The target was a predicted NTP pyrophosphohydrolase of the NUDIX family, from Betaproteobacteria.

Target sequence: MTANKLSCGLLVINERAELLLGHSTGSGHWDLPKGLIDEGEDPATCALREAREEFGLEFTPDRLVDLGRCAYYRGKDLHLFAVGTTSTETRPELCRCTSYFAHYSTGRQVPEVDGFAWIGDAQLPSVLAHSMRRLLLDKGLLAHARTLATSHEVSSPTC

Starting minibinder, 84 residues: QVYYPDPEIQAQYDAQGGEAFVKARKAEVMRELFEAAYRVLDDPEAREGYSEAVVERILDWLREDFSDEEQEEVVARLEEYLAQ

Structure prediction before any mutation:
């Protein structure tokens, strides 16, 4: 019996409630920065490392809101964190991927992520993978994350 | 607005009206992914050109992207292939 694989990632959310996504090269979907946890790595460190490697993002751990570990599909779990940001602080035109793999049809080394955008509710259902759409939209994790990311940003001043 | 660091891809996106380019590319890629999976499963000579790591990536994308009955069958067959 083997435990489920675990990937960790960031839901990066701006002031318009848009989600920062990248196109996974060679796939049909856009995705948040995520990847498999390394041996001995904690989930927050993994999520920040993947965000740096795949999107060129440099958030500090204090920015993260822990959303917990959940089932993603058979044999795989996700541990996700939310980060509240702004469209001026975090800009897709500055995102870069430094993680590469061999494309299955050409054999060439290509970046894992080859495009970046802020994606809002009108386009999210059509660009997300089926499994991610189920998790974020059908099961409501994104709405929950939006609430927590906003509360994390402002919870102190309203006391 | 989508941003592609590769200027050739960016130029294609700009020329094709943005959203239309994204949709057309998704359909093309999904078809290519299925074709690769079938080559691994059904073509002994072609499968020699696919490393285990590449097959695992194809499987992961199929598991993420597909919900119809044909897609589920291909995933199950790839799982069995990798378990050998």
């Amino acid at each position: 019996m083997t435990a489920n694989k675990l990937s960790c990632g960031l839901l990066v959310i701006n002031e318009r409630a848009e989600l920062l996504l990248g196109h996974s090269t060679g796939s049909g979907h856009w995705d948040l920065p995520k990847g498999l946890i390394d041996e001995g790595e904690d989930p927050a460190t993994c999520a920040l490392r993947e965000a740096r490697e795949e999107f060129g993002l440099e958030f500090t751990p204090d920015r993260l809101v822990d959303l917990g570990r959940c089932a993603y599909y058979r044999g795989k779990d996700l541990h996700l964190f939310a980060v509240g940001t702004t469209s001026t602080e975090t800009r897709p035109e500055l995102c870069r991927c430094t993680s590469y793999f061999a494309h299955y049809s050409t054999g060439r080394q290509v970046p894992e992520v080859d495009g970046f955008a802020w994606i809002g509710d009108a386009q999210l259902p059509s660009v997300l993978a089926h499994s991610m759409r189920r998790l974020l939209l059908d099961k409501g994790l994104l709405a929950h994350a939006r609430t927590l990311a906003t509360s994390h940003e402002v919870s102190s001043p309203t006391c | 607005q989508v941003y592609y660091p590769d200027p050739e891809i960016q130029a294609q996106y700009d020329a094709q009206g943005g959203e239309a380019f994204v949709k057309a590319r998704k359909a093309e890629v999904m078809r290519e992914l299925f074709e690769a999976a079938y080559r691994v499963l059904d073509d002994p000579e072609a499968r020699e050109g696919y490393s285990e790591a590449v097959v695992e990536r194809i499987l992961d994308w199929l598991r993420e992207d597909f919900s119809d009955e044909e897609q589920e069958e291909v995933v199950a067959r790839l799982e069995e292939y990798l378990a050998q």

The site comprised the target's T25–W30 loop and nearby F101 and Y104, a strand carrying F116, and a more polar patch including K34, Y72, H130 and S131. The binder met the strand with its N-terminal loop and covered the rest mainly with helices 2 and 4.

All structures and binding outcomes here were computed, not measured. Each design was made from, and compared with, the best so far, called the baseline. Edits always refer to binder residues.

## Design 1

R63F/E64D was predicted to be a neutral change. In helix 4, F63 lost contact with target Y73 and S131, and the shorter D64 gave up the salt bridge to target K34. A side-chain hydrogen bond from D64 to target S131 may have compensated. The starting design remained the baseline.

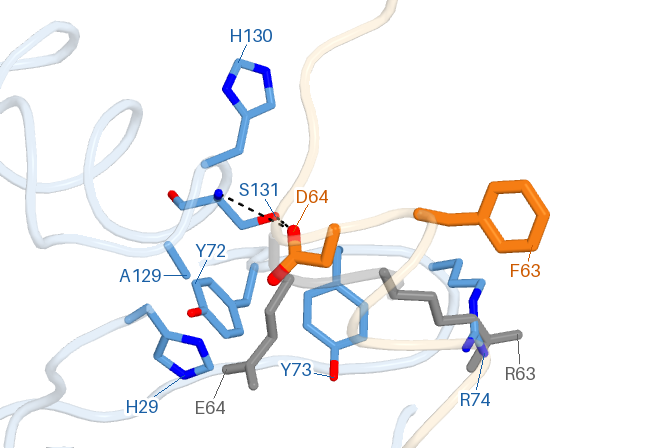
R63F/E64D near target Y73, H130 and S131, with old side chains gray, new ones orange and target residues blue. Throughout, dashed lines are the polar contacts of just the one model drawn; the discussion ignores those that don't recur across predictions.

## Design 2

For Y3H/R57N/I58N/W61R, the prediction was a large loss in affinity. Binder R57, I58 and W61 had together covered target F101 and Y104, so polar replacements plausibly stripped helix 4 of its packing surface. No reliable binding arrangement emerged, leaving the new contacts unknown, and the edits were dropped.

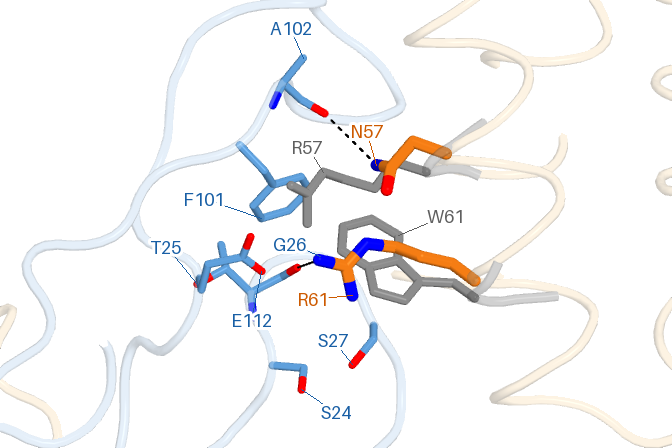
W61R/R57N near target S24–S27, F101 and E112.

## Design 3

The expected effect of W61F/R63Q on affinity was beneficial. Binder F61 still lay against target T25–S27 and Y104 but no longer reached F101, while Q63 kept the arginine's contacts. A smaller ring may fit this loop better, although neither edit was tested alone. This became the baseline.

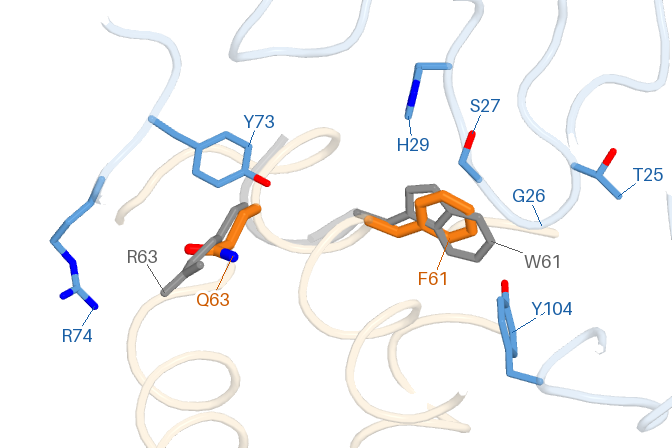
W61F/R63Q near target T25–S27, Y73 and Y104.

## Design 4

Modelling suggested that V2F/L33K/R39Y/R57N hindered recognition of the target. Binder F2 gained packing against target A117 and I119, but K33 left target Y104, N57 lost target F101 and the E112 salt bridge, and Y39 made no lasting contact. The losses probably outweighed the gain, and the baseline stood.

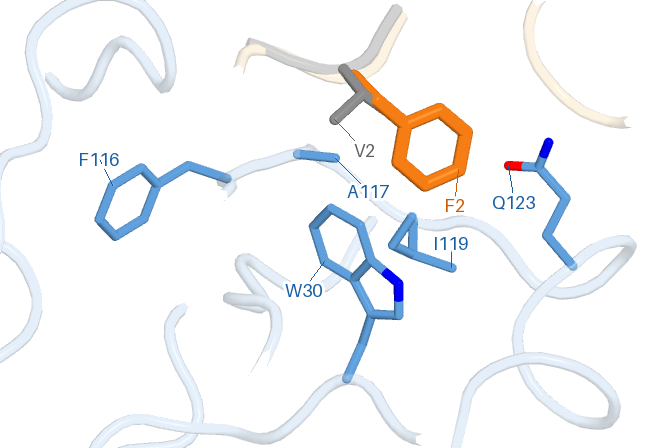
V2F near target W30, A117 and I119.

## Design 5

R57K/F66A was predicted to bind about as well as the baseline. Binder K57 preserved both the packing against target F101 and the salt bridge to E112, suggesting that either long, positive side chain could serve. Binder position 66 only grazed target H130, before and after. Neither edit was kept.

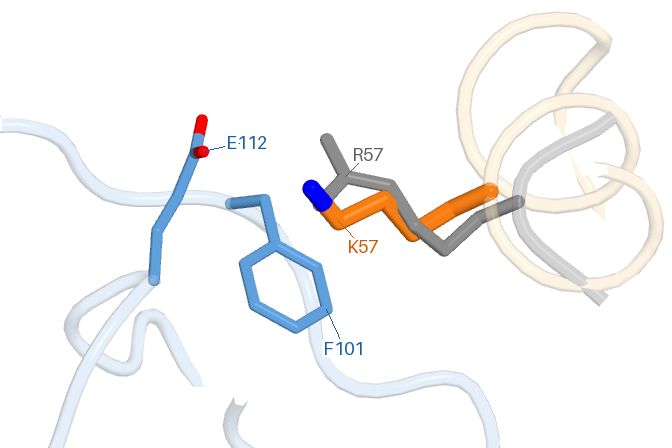
R57K near target F101 and E112.

## Design 6

For Y4F, the prediction was a loss in affinity. In the N-terminal loop, F4 kept contact with target G115 and added W30, while binder F61 lost target T25. These contacts did not clearly explain the cost of removing the hydroxyl. Tyrosine was retained.

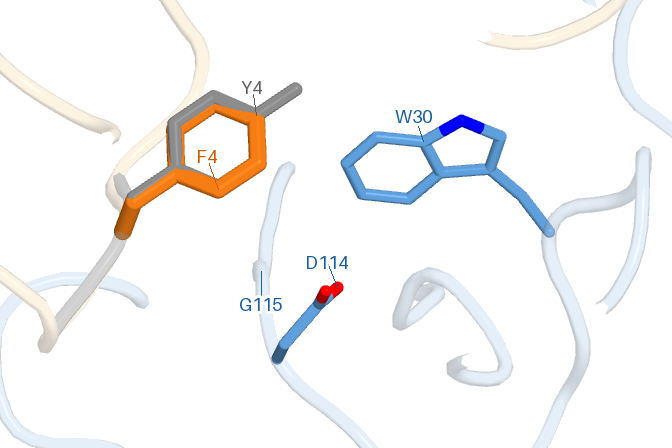
Y4F near target W30, D114 and G115.

## Design 7

The expected effect of Y50F/F61R on affinity was detrimental. Binder R61 hydrogen-bonded to the backbone of target T25 but lost G26 and Y104, and F50 also loosened from target Y104. A polar bond seemed a poor exchange for aromatic packing, and both edits were dropped.

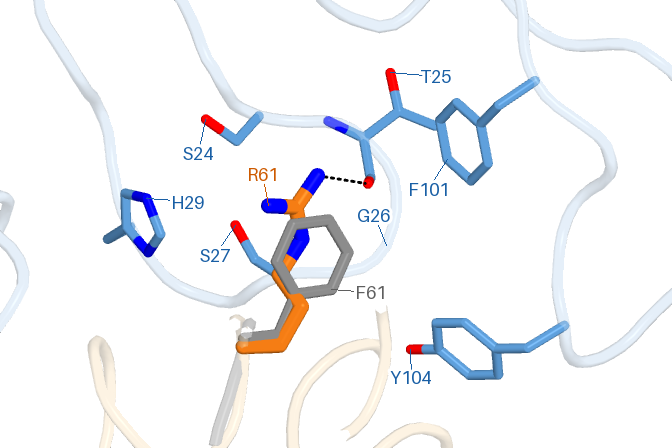
F61R near target T25–S27 and Y104.

## Design 8

Modelling suggested that D65S hindered recognition. In the loop after helix 4, D65 had packed against and hydrogen-bonded to target G28 and H29, whereas serine only brushed target H29 and H130. The shorter, uncharged side chain probably could not replace the carboxylate's bonds, and aspartate stayed.

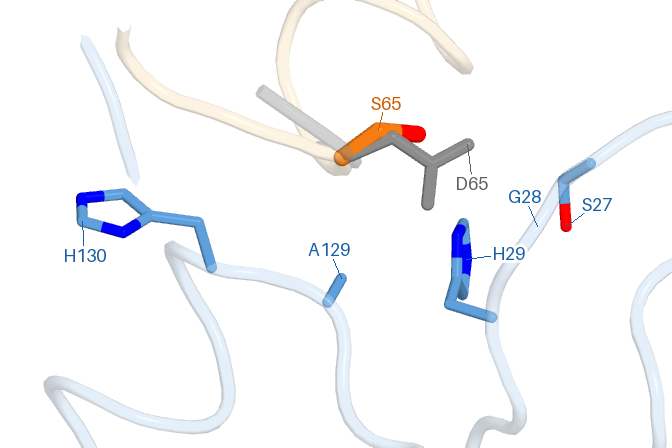
D65S near target G28, H29 and H130.

## Design 9

L33H was predicted to give a far worse binder. Leucine in helix 2 had rested on target Y104; histidine instead met target S27 and hydrogen-bonded to the G26 backbone. Binder F61 and D65 also lost some packing. This single edit, which was rejected, suggested that nonpolar contact with target Y104 mattered greatly.

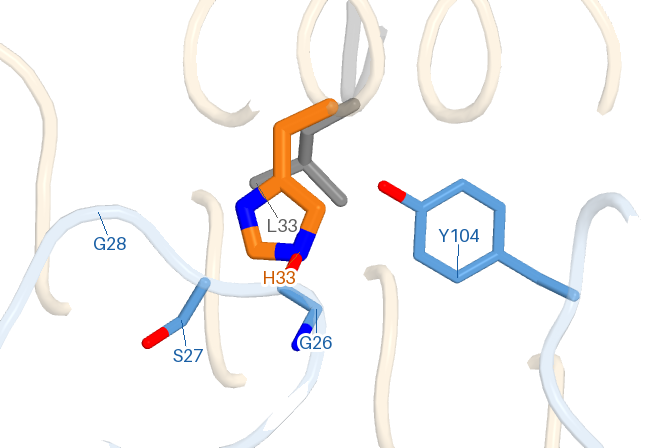
L33H near target G26–G28 and Y104.

## Design 10

For Y3H/K26R/V29E/A76R, the prediction was a gain in affinity. Where V29 in helix 2 had only packed, E29 hydrogen-bonded to target H23, Y104 and the backbone of G26 and G28. Binder R26 added a bond to the target G28 backbone, and binder R25 engaged target H23. H3 kept the tyrosine's contacts, and R76 stayed off the interface.

Glycines leave their backbone accessible, so the new polar network was a plausible cause, though no edit was isolated. All four entered the baseline.

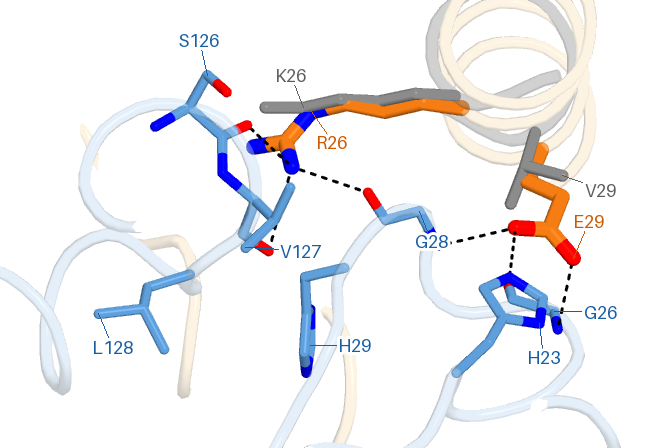
V29E/K26R near target H23, G26, G28 and S126.

## Design 11

No real effect on affinity was expected from R26K/E29N/E32L/Y50F. Binder N29 lost the bond to target H23 but still bonded to the loop backbone, now at S27, and to Y104, which may have sufficed. K26 kept contact with target G28 and S126, while L32 and F50 remained peripheral. The baseline was unchanged.

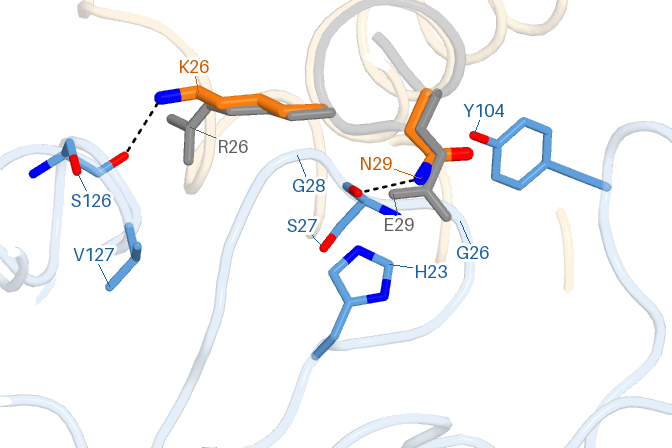
E29N/R26K near target H23, G26–G28 and S126.

## Design 12

Modelling suggested that R26T/F61N hindered recognition. Binder T26 lost the hydrogen bonds to the backbone of target G28 and S126. N61 exchanged packing against target G26, S27 and Y104 for a hydrogen bond to Y104. Both side chains may have been too small for their positions, and neither was kept.

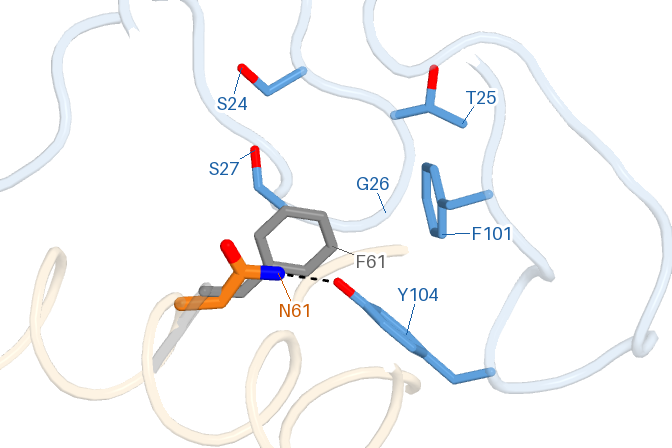
F61N near target G26, S27 and Y104.

## Design 13

E32Q/R57L was predicted to give a worse binder. Q32 remained at the rim, while L57 kept its packing against target F101 but lost the salt bridge to E112. The missing charge was the likelier cause, despite a new bridge from binder D60 to target K76. The baseline stood.

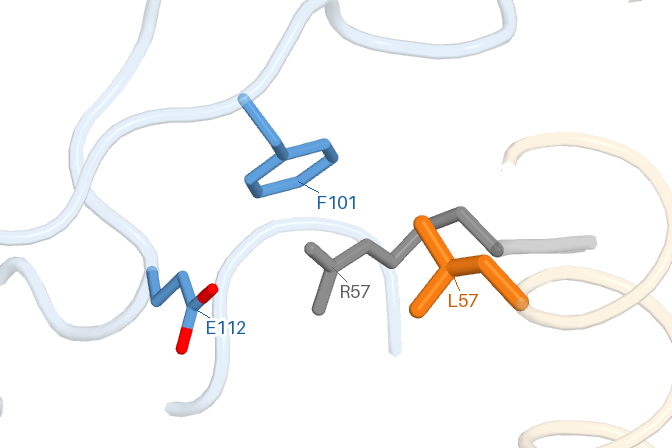
R57L near target F101 and E112.

## Design 14

For H3V/E32Y, the prediction was a loss in affinity. Binder V3 kept the contacts with target P92, E93 and F116, and Y32 hardly engaged. The cost may have been indirect, since binder E29 lost target G28 and binder R25 lost its packing against target H23. Both edits were dropped.

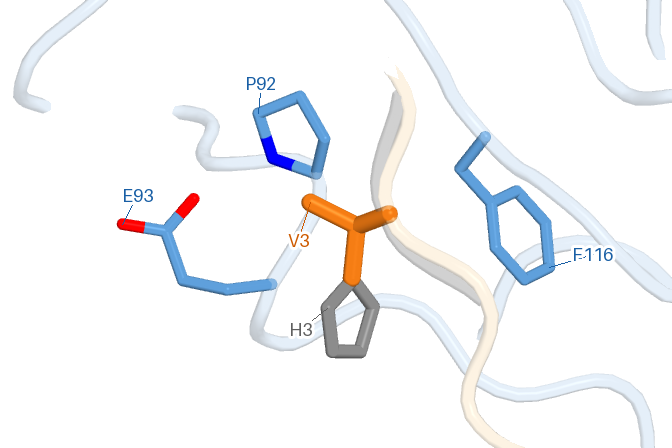
H3V near target P92, E93 and F116.

## Design 15

The expected effect of V2M/H3M/E29T/E79A on affinity was strongly detrimental. Binder M2 disengaged, and M3 shifted from target P92 and E93 to W30 and A117. T29 lost the glutamate's hydrogen bonds, and A79 in helix 5 lost a salt bridge to target R74. These losses could not be separated, and none of the edits was kept.

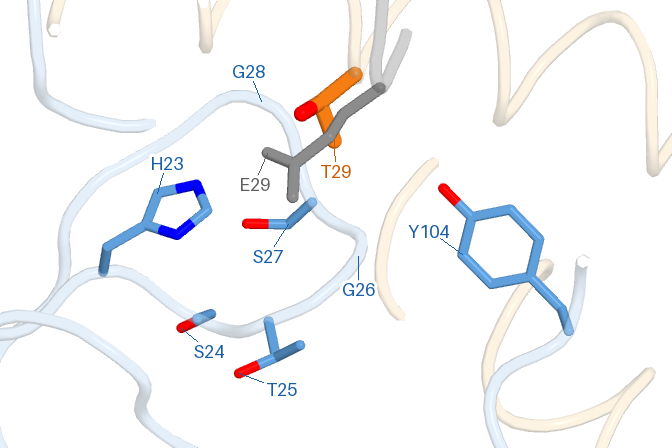
E29T near target H23, G26–G28 and Y104.

## Design 16

Modelling suggested that M30R enhanced recognition. Methionine in helix 2 had packed against target G28, whereas arginine only skimmed S27 and G28, so the contacts did not explain the gain. The edit was kept.

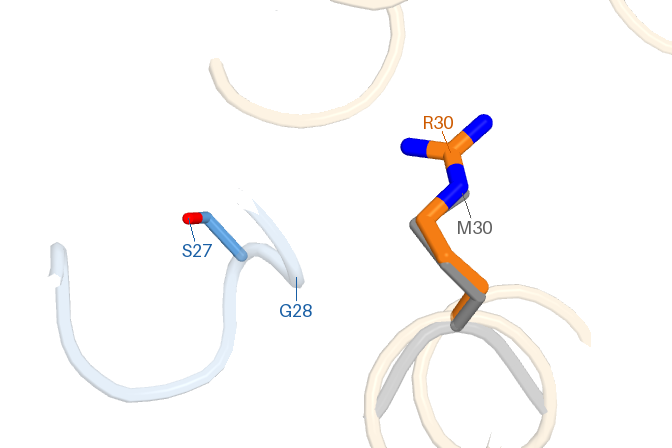
M30R near target S27 and G28.

## Final design and target preferences

Design 16 was the best overall, carrying Y3H/K26R/V29E/M30R/W61F/R63Q/A76R, and was predicted to bind far better than the start.

Final sequence: QVHYPDPEIQAQYDAQGGEAFVKARRAEERRELFEAAYRVLDDPEAREGYSEAVVERILDFLQEDFSDEEQEEVVRRLEEYLAQ

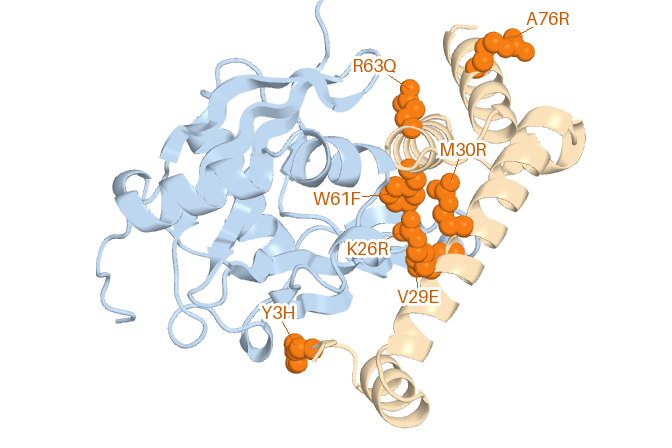
The final complex, with the target pale blue, the binder pale orange and side chains that differ from the start as orange spheres.

The predictions favored nonpolar packing around target Y104, supplied by binder L33 and an aromatic ring at 61, preferably phenylalanine, alongside A36, V54 and I58. Along the target's glycine-containing loop they favored hydrogen bonding, with glutamate or asparagine at binder position 29, arginine or lysine at 26, and aspartate at 65. Binder position 57 suited a long, positive side chain spanning target F101 and E112. Position 3 paired with target F116 through its backbone, while tyrosine at 4 and arginine at 30 were preferred for unclear reasons.

The predictions disfavored L33H, D65S and Y4F individually. Evidence from combined edits also weighed against lysine at 33, arginine or asparagine at 61, an uncharged residue at 57, and threonine at 26 or 29. The recurring exchange to avoid was giving up packing against target Y104 for a new hydrogen bond.